The surface this nanobody covers is a run of neighbouring helices on a HEAT repeat domain-containing protein from Planctomycetia, of which the sequence below may be one domain. It carries acidic residues in its earlier helices and mostly basic ones in the later helices, with aromatic and small nonpolar residues among them. Every structure and every outcome here is computed: the rounds report modelled shifts in binding, and no experiment has tested them.

Target: MSLCRDSFSGTPNDSIKTNDSKTESKILLMNSATVLQQLLQGSPSERAAAAEYLAQQGTEAAYAACELTAACGDTETVSDWAVAALEQLGAPPSSAIESLVSMTQSANPRTVYWAVTLLGRSGPDAAVHQQVLVTLLQHSEDLAVQEKAAWSLGRMRANSLEATQALQQAAQSTEKRLSRVATRSLQPTQT

Starting nanobody: DVQLVESGGGLVQAGGSLRVSCAASGRISSIYATGWFRQAPGKEREFVAAISRSGLLTYYADSVKGRFTISRDSAKNTVYLQMNSLKPEDTAVYYCAADERMFLEDVYDAEDYDYWGQGTQVTVSS

Structure prediction before any mutation:
Amino acid sequence: MSLCRDSFSGTPNDSIKTNDSKTESKILLMNSATVLQQLLQGSPSERAAAAEYLAQQGTEAAYAACELTAACGDTETVSDWAVAALEQLGAPPSSAIESLVSMTQSANPRTVYWAVTLLGRSGPDAAVHQQVLVTLLQHSEDLAVQEKAAWSLGRMRANSLEATQALQQAAQSTEKRLSRVATRSLQPTQT
Amino acid sequence: DVQLVESGGGLVQAGGSLRVSCAASGRISSIYATGWFRQAPGKEREFVAAISRSGLLTYYADSVKGRFTISRDSAKNTVYLQMNSLKPEDTAVYYCAADERMFLEDVYDAEDYDYWGQGTQVTVSS
């Protein structure tokens, strides 16, 4: 096994950042495509390993936002690693927004929760989709999904009449966290 | 139900170190965040640190940042708080708490934690 000998050949491949980061760029491209293929099409153990790898990448795994959100509905091991990756992911790329909106319709509550969370992390770029979150805030049977929908409406700066009324209603909830989150999301500037 | 048992408290001189542990049992698969809170005599309970289920996200109160480290051992279902450079103002009962709702953007409020341990006393002498 001499991968570091062969592919590096003593110099980085295709580097622009520094003279030595060329190999790193190619490795990232190959790793991304291979990891997504394993996550989508691998055996249960391969899917779990792919999700675990992505969890170790932090924000560098943002390209996998949709695949990780869908993986929340996989076996418990795969789902747990997908959640770990999503915890550290940061904002998804804007190209993921439409797919995340579709995943709010999932039967799996973890998938819905994380789709809602990532839409909130997208900020105002996702605001055109605020009605999906309003519906979840009003009708979801999962309190965590309601709380995250309220949070995400605030993060996307949703200001439609429907969003404002739904948040006002949630602010009156006897569920203390939901009420607090909704109240904060009604404020004009959130930090 | 989930039960949380703290251990490792005690008396230590200022500048010393102590590690407290929180062992979880019962329906532990429902826990998504574990936190440490503390309460000194005559003061309100305050947030100290929290850790996500995966162990990858950690949170600290400003007063302990850089001195305290929260960690978890998933095989033992145990969360640790390593407390270094202890000061007399760190004297308190330390409580472990667990939150079964996946809300990692706001872990600071004691009212959001569903389960609580009995507490362990940490005393830092000058």
């Amino acid at each position: 096994m001499s991968l570091c000998r062969d592919s590096f050949s003593g110099t980085p491949n295709d580097s622009i950042k520094t003279n030595d980061s060329k190999t790193e760029s190619k490795i990232l491209l190959m790793n991304s495509a291979t990891v997504l293929q394993q996550l989508l099409q691998g055996s249960p153990s391969e899917r779990a390993a792919a999700a675990e790898y992505l969890a170790q990448q932090g924000t560098e795994a943002a390209y996998a936002a949709c695949e990780l959100t869908a993986a929340c509905g996989d076996t418990e091991t795969v789902s747990d690693w997908a959640v770990a990756a999503l915890e550290q992911l940061g904002a998804p790329p804007s190209s993921a927004i439409e797919s995340l909106v579709s995943m709010t319709q999932s039967a799996n509550p973890r998938t819905v929760y994380w789709a809602v969370t990532l839409l909130g992390r997208s900020g105002p770029d996702a605001a055109v989709h605020q009605q999906v979150l309003v519906t979840l805030l009003q009708h979801s049977e999962d309190l965590a999904v309601q709380e995250k929908a309220a949070w995400s409406l605030g993060r996307m700066r949703a200001n439609s009449l429907e969003a404002t009324q739904a948040l006002q209603q949630a602010a009156q909830s006897t569920e203390k966290r939901l009420s607090r989150v909704a109240t904060r999301s009604l404020q004009p500037t959130q930090t | 139900d989930v039960q949380l048992v703290e251990s490792g408290g005690g008396l230590v001189q200022a500048g010393g170190s102590l590690r407290v542990s929180c062992a979880a049992s019962g329906r532990i698969s429902s826990i998504y965040a574990t936190g440490w809170f503390r309460q000194a005599p005559g003061k309100e309970r305050e947030f100290v640190a929290a850790i996500s289920r995966s162990g990858l996200l950690t949170y600290y109160a400003d007063s302990v940042k850089g001195r305290f480290t929260i960690s978890r051992d998933s095989a033992k279902n145990t969360v640790y708080l390593q407390m270094n450079s202890l000061k007399p103002e760190d004297t308190a009962v330390y409580y472990c708490a667990a939150d079964e709702r996946m809300f990692l953007e706001d872990v600071y409020d004691a009212e959001d934690y569903d389960y609580w341990g009995q507490g362990t006393q940490v005393t830092v002498s000058s």

Residue numbers simply count along each chain as shown, not by an antibody scheme. In the starting design, CDR2 of the binder meets the target's acidic side, with R53 salt-bridged to D80 and S54 beside A84 and E87. CDR3 covers most of the rest. Its F103 sits among E147, K148, W151, R177 and V181, while its acids D99, E105, D106, D109 and D112 pair with target arginines and K148. From CDR1, Y32 hydrogen-bonds to R110.

Each round applies its mutations to the reference, the best design so far. The starting design is the first reference.

## Round 1: F103L/D112S

How does the binder fare when F103 becomes leucine and D112 becomes serine? F103 touches E147, K148, W151, R177 and V181; D112 forms salt bridges with R177 and R180.

Prediction: The variant is expected to be a weaker binder, so the reference stays. L103 keeps E147, K148 and R177 but loses W151 and V181. S112 keeps only hydrogen bonds, to R177 through its backbone and to R180, though D114 gains a salt bridge with R177. A likely reason is that leucine is smaller and serine uncharged.

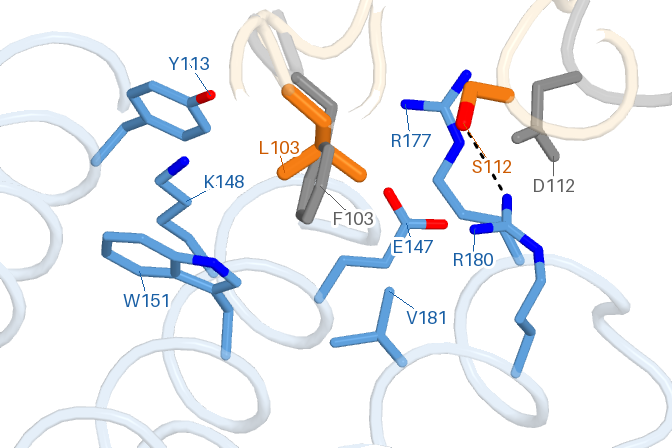
F103L/D112S near target residues E147, K148, W151, R177 and R180, with the old side chains gray, the new ones orange and the target's residues blue. These views use one predicted model apiece and draw its polar contacts as dashes; some don't hold up in repeat predictions, and the text doesn't count them.

## Round 2: R53W/M102L/D112Y

What if R53 becomes tryptophan, M102 leucine and D112 tyrosine? R53 bridges D80, M102 rests on Y113, and D112 pairs with R177 and R180.

Prediction: This triple mutant is far inferior by the score, and the reference is unchanged. W53 still lies against D80, L102 reaches both Y113 and W114, and Y112 lies against R177, R180 and V181. Contact is plentiful, but the salt bridges of R53 and D112 are gone, which may be what costs the design.

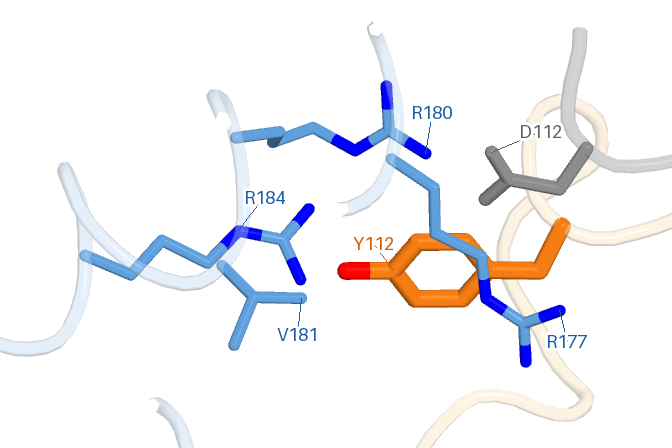
D112Y near target residues R177, R180, V181 and R184.

## Round 3: E105F/E111W

Can two CDR3 glutamates give way to aromatics? E105 forms salt bridges with R121 and K148 and lies against W151, while E111 only grazes K176.

Prediction: The pair is predicted to bind much worse; the reference holds. The model does not settle on a reliable placement, so there are no new contacts to interpret. One plausible inference is that E105's negative charge is missed between two basic residues.

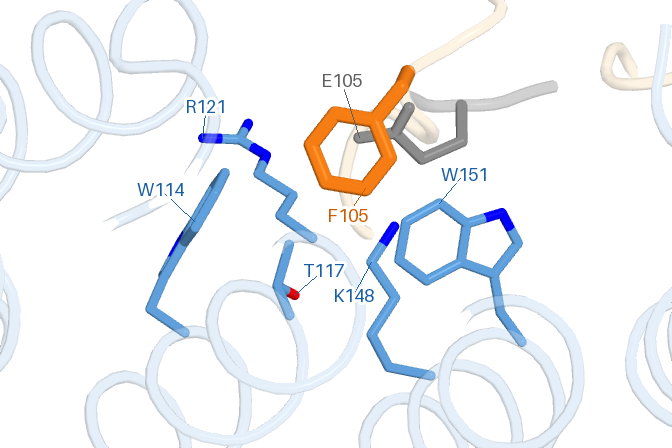
E105F near target residues W114, T117, R121, K148 and W151.

## Round 4: Y32D/S54D

What do two new aspartates do, one in CDR1 and one in CDR2? Y32 hydrogen-bonds to R110; S54 sits on A84 and hydrogen-bonds to E87.

Prediction: By the score the variant is far inferior, and the reference remains. Again no dependable pose emerges. An acid at 54 would probably be repelled by E87, although D32 lies near a basic residue and its share of the loss is unclear.

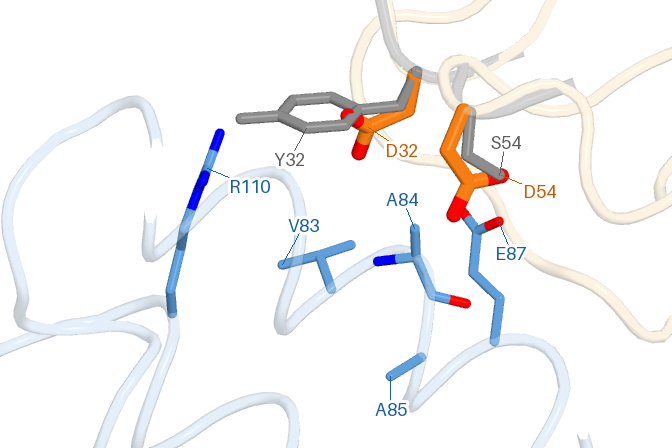
S54D/Y32D, laid onto the earlier design's pose, near target residues A84, E87 and R110.

## Round 5: S54I/D109Y

Now S54 becomes isoleucine and D109 tyrosine. S54 touches A84 and E87, and D109 forms a salt bridge with R180. Does the exchange of polarity and charge for bulk pay?

Prediction: The double mutant is predicted to bind better and becomes the reference. I54 lies against D80, W81 and A84, while Y109 stays on R180 without the salt bridge. S52 loses its hydrogen bond to E87. Isoleucine's larger nonpolar side chain probably suits W81 and A84, but the pair is not separated.

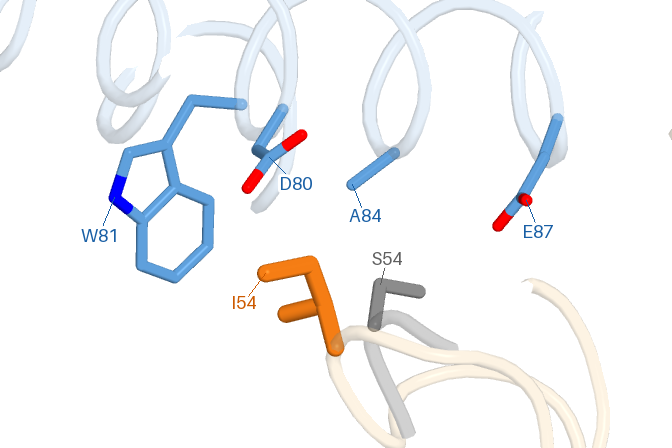
S54I near target residues D80, W81, A84 and E87.

## Round 6: R101K/Y109I/D112Y

In the new reference, R101 lies on L143 and R177 and bridges E147, Y109 covers R180, and D112 pairs with R177 and R180. What follows from K101, I109 and Y112?

Prediction: A much weaker binder is expected, and the reference stands. K101 touches only R177, I109 merely brushes R184, and Y112 rests on R177 and V181. Y32 also moves from R110 to E87. The lost salt bridges at 101 and 112 offer a reasonable explanation, with no way to divide the blame.

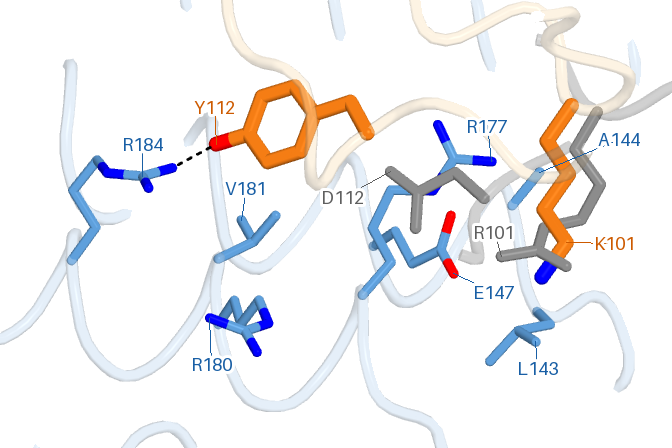
R101K/D112Y near target residues L143, E147, R177, R180 and V181.

## Round 7: F103H/L104V

Is a smaller, more polar ring tolerated at 103, with a trimmed side chain at 104? F103 spans E147, K148, W151, R177 and V181; L104 rests on E87.

Prediction: The mutant is predicted to bind worse, leaving the reference in place. H103 keeps R177, adding a hydrogen bond there and a backbone one to Y113, but gives up the other four residues. V104 touches E87 and W114. Histidine's greater polarity is a likely handicap beside W151 and V181.

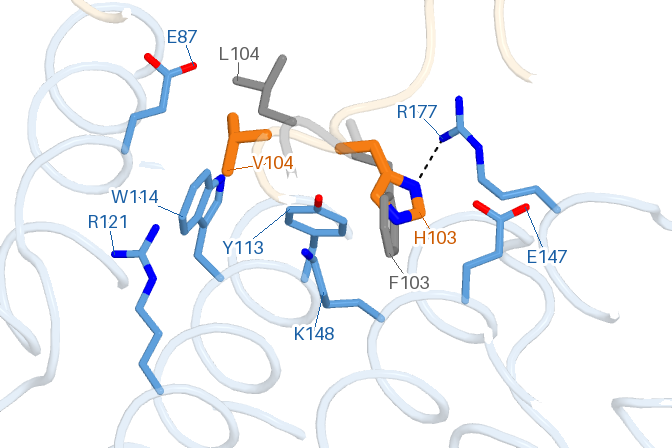
F103H/L104V near target residues E87, Y113, W114, K148 and R177.

## Round 8: S52F/R53F/F103N

Here two phenylalanines enter CDR2 while one leaves CDR3. S52 only skims E87, R53 bridges E76 and D80, and F103 fills its usual site. Does moving the aromatic bulk help?

Prediction: The triple mutant is far inferior by the score, and the reference is kept. The whole pose shifts. F52 gains nothing firm, F53 has no steady partner, and N103 hydrogen-bonds to Y113 and K148. Phenylalanine cannot replace arginine's charge beside two acids, which probably contributes.

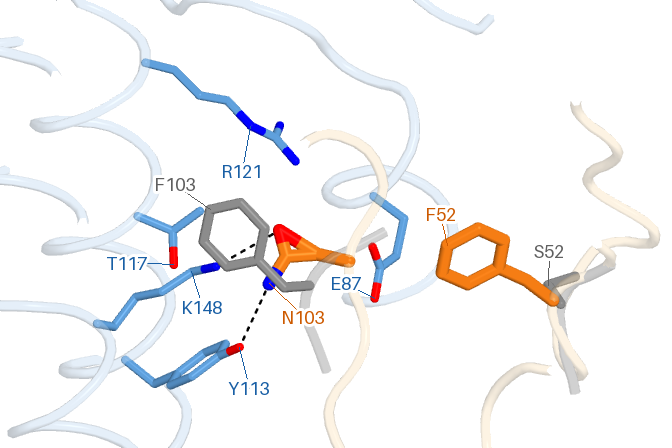
F103N/S52F near target residues E87, Y113, T117, R121 and K148, with the old binder laid onto the new pose.

## Round 9: F103Q/E105Q

What if both residues become glutamine? F103 has its five-residue contact, and E105 bridges R121 and K148 while lying on W151.

Prediction: Binding is predicted to be much worse; the reference does not change. Q103 touches only R177. Q105 keeps W151 and a hydrogen bond to K148, but neither salt bridge. Glutamine brings neither phenylalanine's nonpolar ring nor glutamate's charge, a simple reading that fits both sites.

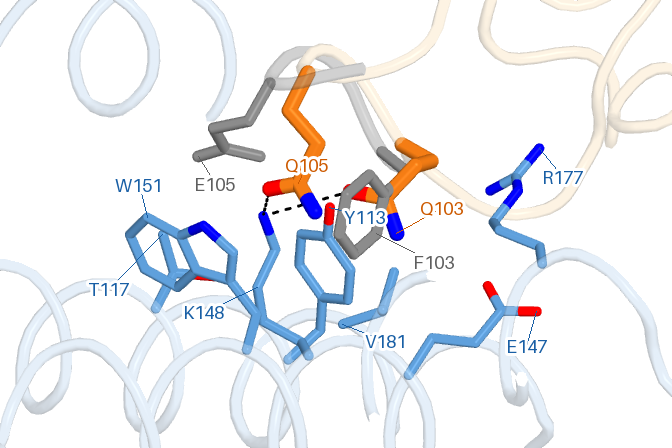
F103Q/E105Q near target residues E147, K148, W151, R177 and V181.

## Round 10: S52V/L104Y

S52 lightly touches E87, and L104 rests on the same residue. Can valine and tyrosine do more there?

Prediction: The variant is expected to be a far weaker binder, so the reference persists. V52 touches E87 no more than serine did, and Y104 makes only faint contact with E87 and R121. Y32 leaves R110 for E87, and R53 loses E76. Tyrosine may simply be too large for leucine's place.

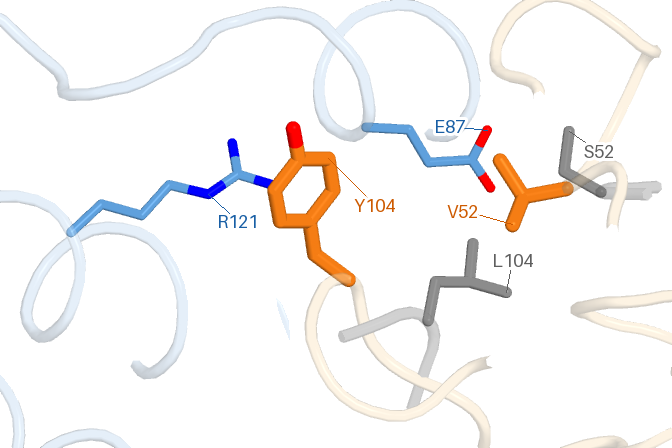
L104Y/S52V near target residues E87 and R121.

## Round 11: R53K/M102Y/D106E

Two of these mutations keep the charge: R53, bridging E76 and D80, becomes lysine, and D106, bridging R180 and R184, becomes glutamate. The third turns M102, which rests on Y113, into tyrosine. What does the set achieve?

Prediction: The triple mutant is superior by the score and is the new reference. K53 and E106 keep the same salt bridges. Y102 retains its backbone hydrogen bond to Y113 and adds packing and a hydrogen bond at E87. Tyrosine's hydroxyl may help here, though the three are never tested apart.

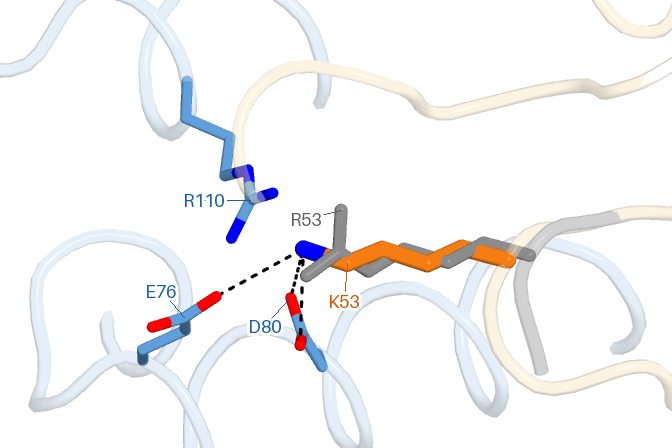
R53K near target residues E76, D80 and R110.

## Round 12: S29G/L56E

S29 hardly touches E76, and L56 lies against A55. What happens with glycine and glutamate in their places?

Prediction: A much weaker binder is expected, and the reference stays. G29 has no steady contact, and E56 leaves A55 to graze E87. S52 and G55 gain hydrogen bonds to E87, but Y32 loses R110 and K53 loses E76. Placing an acid near E87 is probably unfavorable.

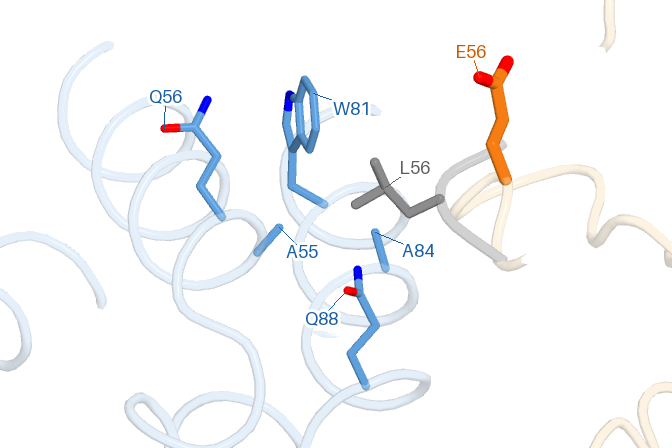
L56E near target residues A55, Q56, W81, A84 and Q88.

## Round 13: K53R/E111Q/D112W

K53 bridges E76 and D80, E111 bridges R180 and touches K176, and D112 bridges R177 and R180. Does the interface accept arginine, glutamine and tryptophan?

Prediction: The trio is predicted to bind far worse, so nothing is carried forward. R53 repeats lysine's contacts, Q111 touches R180 without a salt bridge, and W112 lies on R177 and V181. Y102 also leaves E87 for R110. The two lost acids seem a likelier cause than R53.

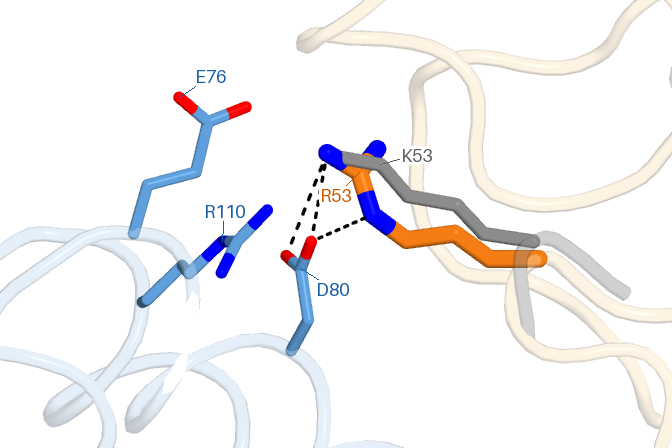
K53R near target residues E76, D80 and R110.

## Round 14: Y32P/R101L/E111R

Y32 holds R110, R101 bridges E147, and E111 bridges R180. What if they become proline, leucine and arginine?

Prediction: This variant is far inferior by the score; the reference is retained. P32 touches nothing steadily. L101 rests on Y113, A144, E147 and R177, and R111 makes a backbone hydrogen bond to R180 while its charge sits near R184. Y102 loses its hydrogen bond to E87. Reversing the charge at 111 beside basic residues is a probable fault.

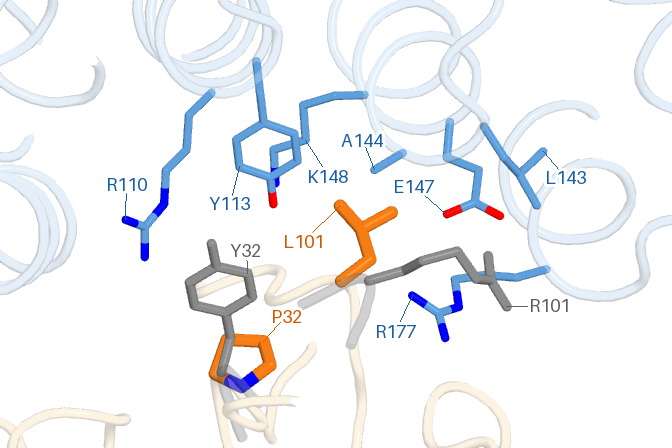
R101L/Y32P near target residues R110, Y113, L143, E147 and R177.

## Round 15: E105R/Y109E

E105 bridges K148 and lies on W151; Y109 covers R180. How does the design respond to arginine at 105 and glutamate at 109?

Prediction: Binding is expected to be much weaker, and the reference stands. R105 barely meets W151, E109 finds no steady partner despite the nearby arginines, and F103 loses E147 and V181. Repulsion between R105 and K148 is the plainest inference.

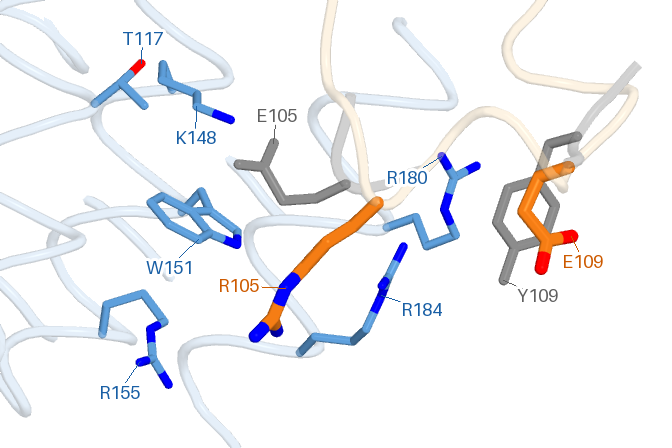
E105R/Y109E near target residues K148, W151, R180 and R184.

## Round 16: I54S/R101E/Y109D

Positions 54 and 109 return to their starting residues, while R101, the partner of E147, becomes glutamate. I54 lies on D80, W81 and A84, and Y109 on R180. What is the result?

Prediction: The mutant is predicted to bind far worse, and the reference is not replaced. S54 only skims A84 and E87. E101 bridges R177 but sits near E147, another acid, and D109 bridges R180 and R184. These new salt bridges evidently do not compensate in the model, perhaps because E101 and E147 repel each other.

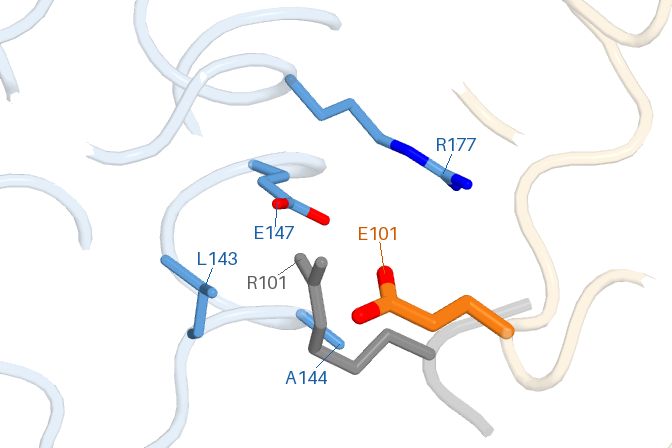
R101E near target residues L143, A144, E147 and R177.

## What this target wants

The best design is therefore the reference set in round 11, which carries R53K, S54I, M102Y, D106E and D109Y. It is predicted to bind far better than the starting nanobody, and its modelled interface is confident.

Final nanobody: DVQLVESGGGLVQAGGSLRVSCAASGRISSIYATGWFRQAPGKEREFVAAISKIGLLTYYADSVKGRFTISRDSAKNTVYLQMNSLKPEDTAVYYCAADERYFLEEVYYAEDYDYWGQGTQVTVSS

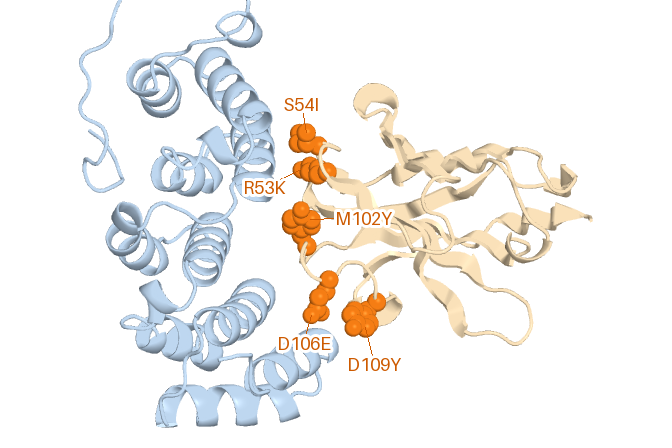
The whole final complex, with the target pale blue, the binder pale orange and the side chains that differ from the start as orange spheres.

The predictions favor matching charge along this surface. Position 53 wants a positive side chain for E76 and D80; lysine and arginine make the same contacts, and the aromatics tried there lose the salt bridges. Position 101 favors arginine, since even lysine gives up E147. Across from the target's basic residues, acids are favored at 105, 111 and 112, and either aspartate or glutamate can bridge R180 and R184 from 106.

Size and polarity matter too. Position 103 favors phenylalanine over leucine, histidine, asparagine and glutamine. Position 54 favors isoleucine beside W81 and A84, 56 and 104 favor leucine, and 102 favors tyrosine near E87 and Y113. Tyrosine is also favored at 32, by R110, and at 109, by R180.

What to avoid is an acid near E87 or E147, a positive charge facing K148 or R184, and small or polar replacements for F103. These lessons keep some doubt: mutations always arrive together, so no single one is proven responsible for a gain or a loss.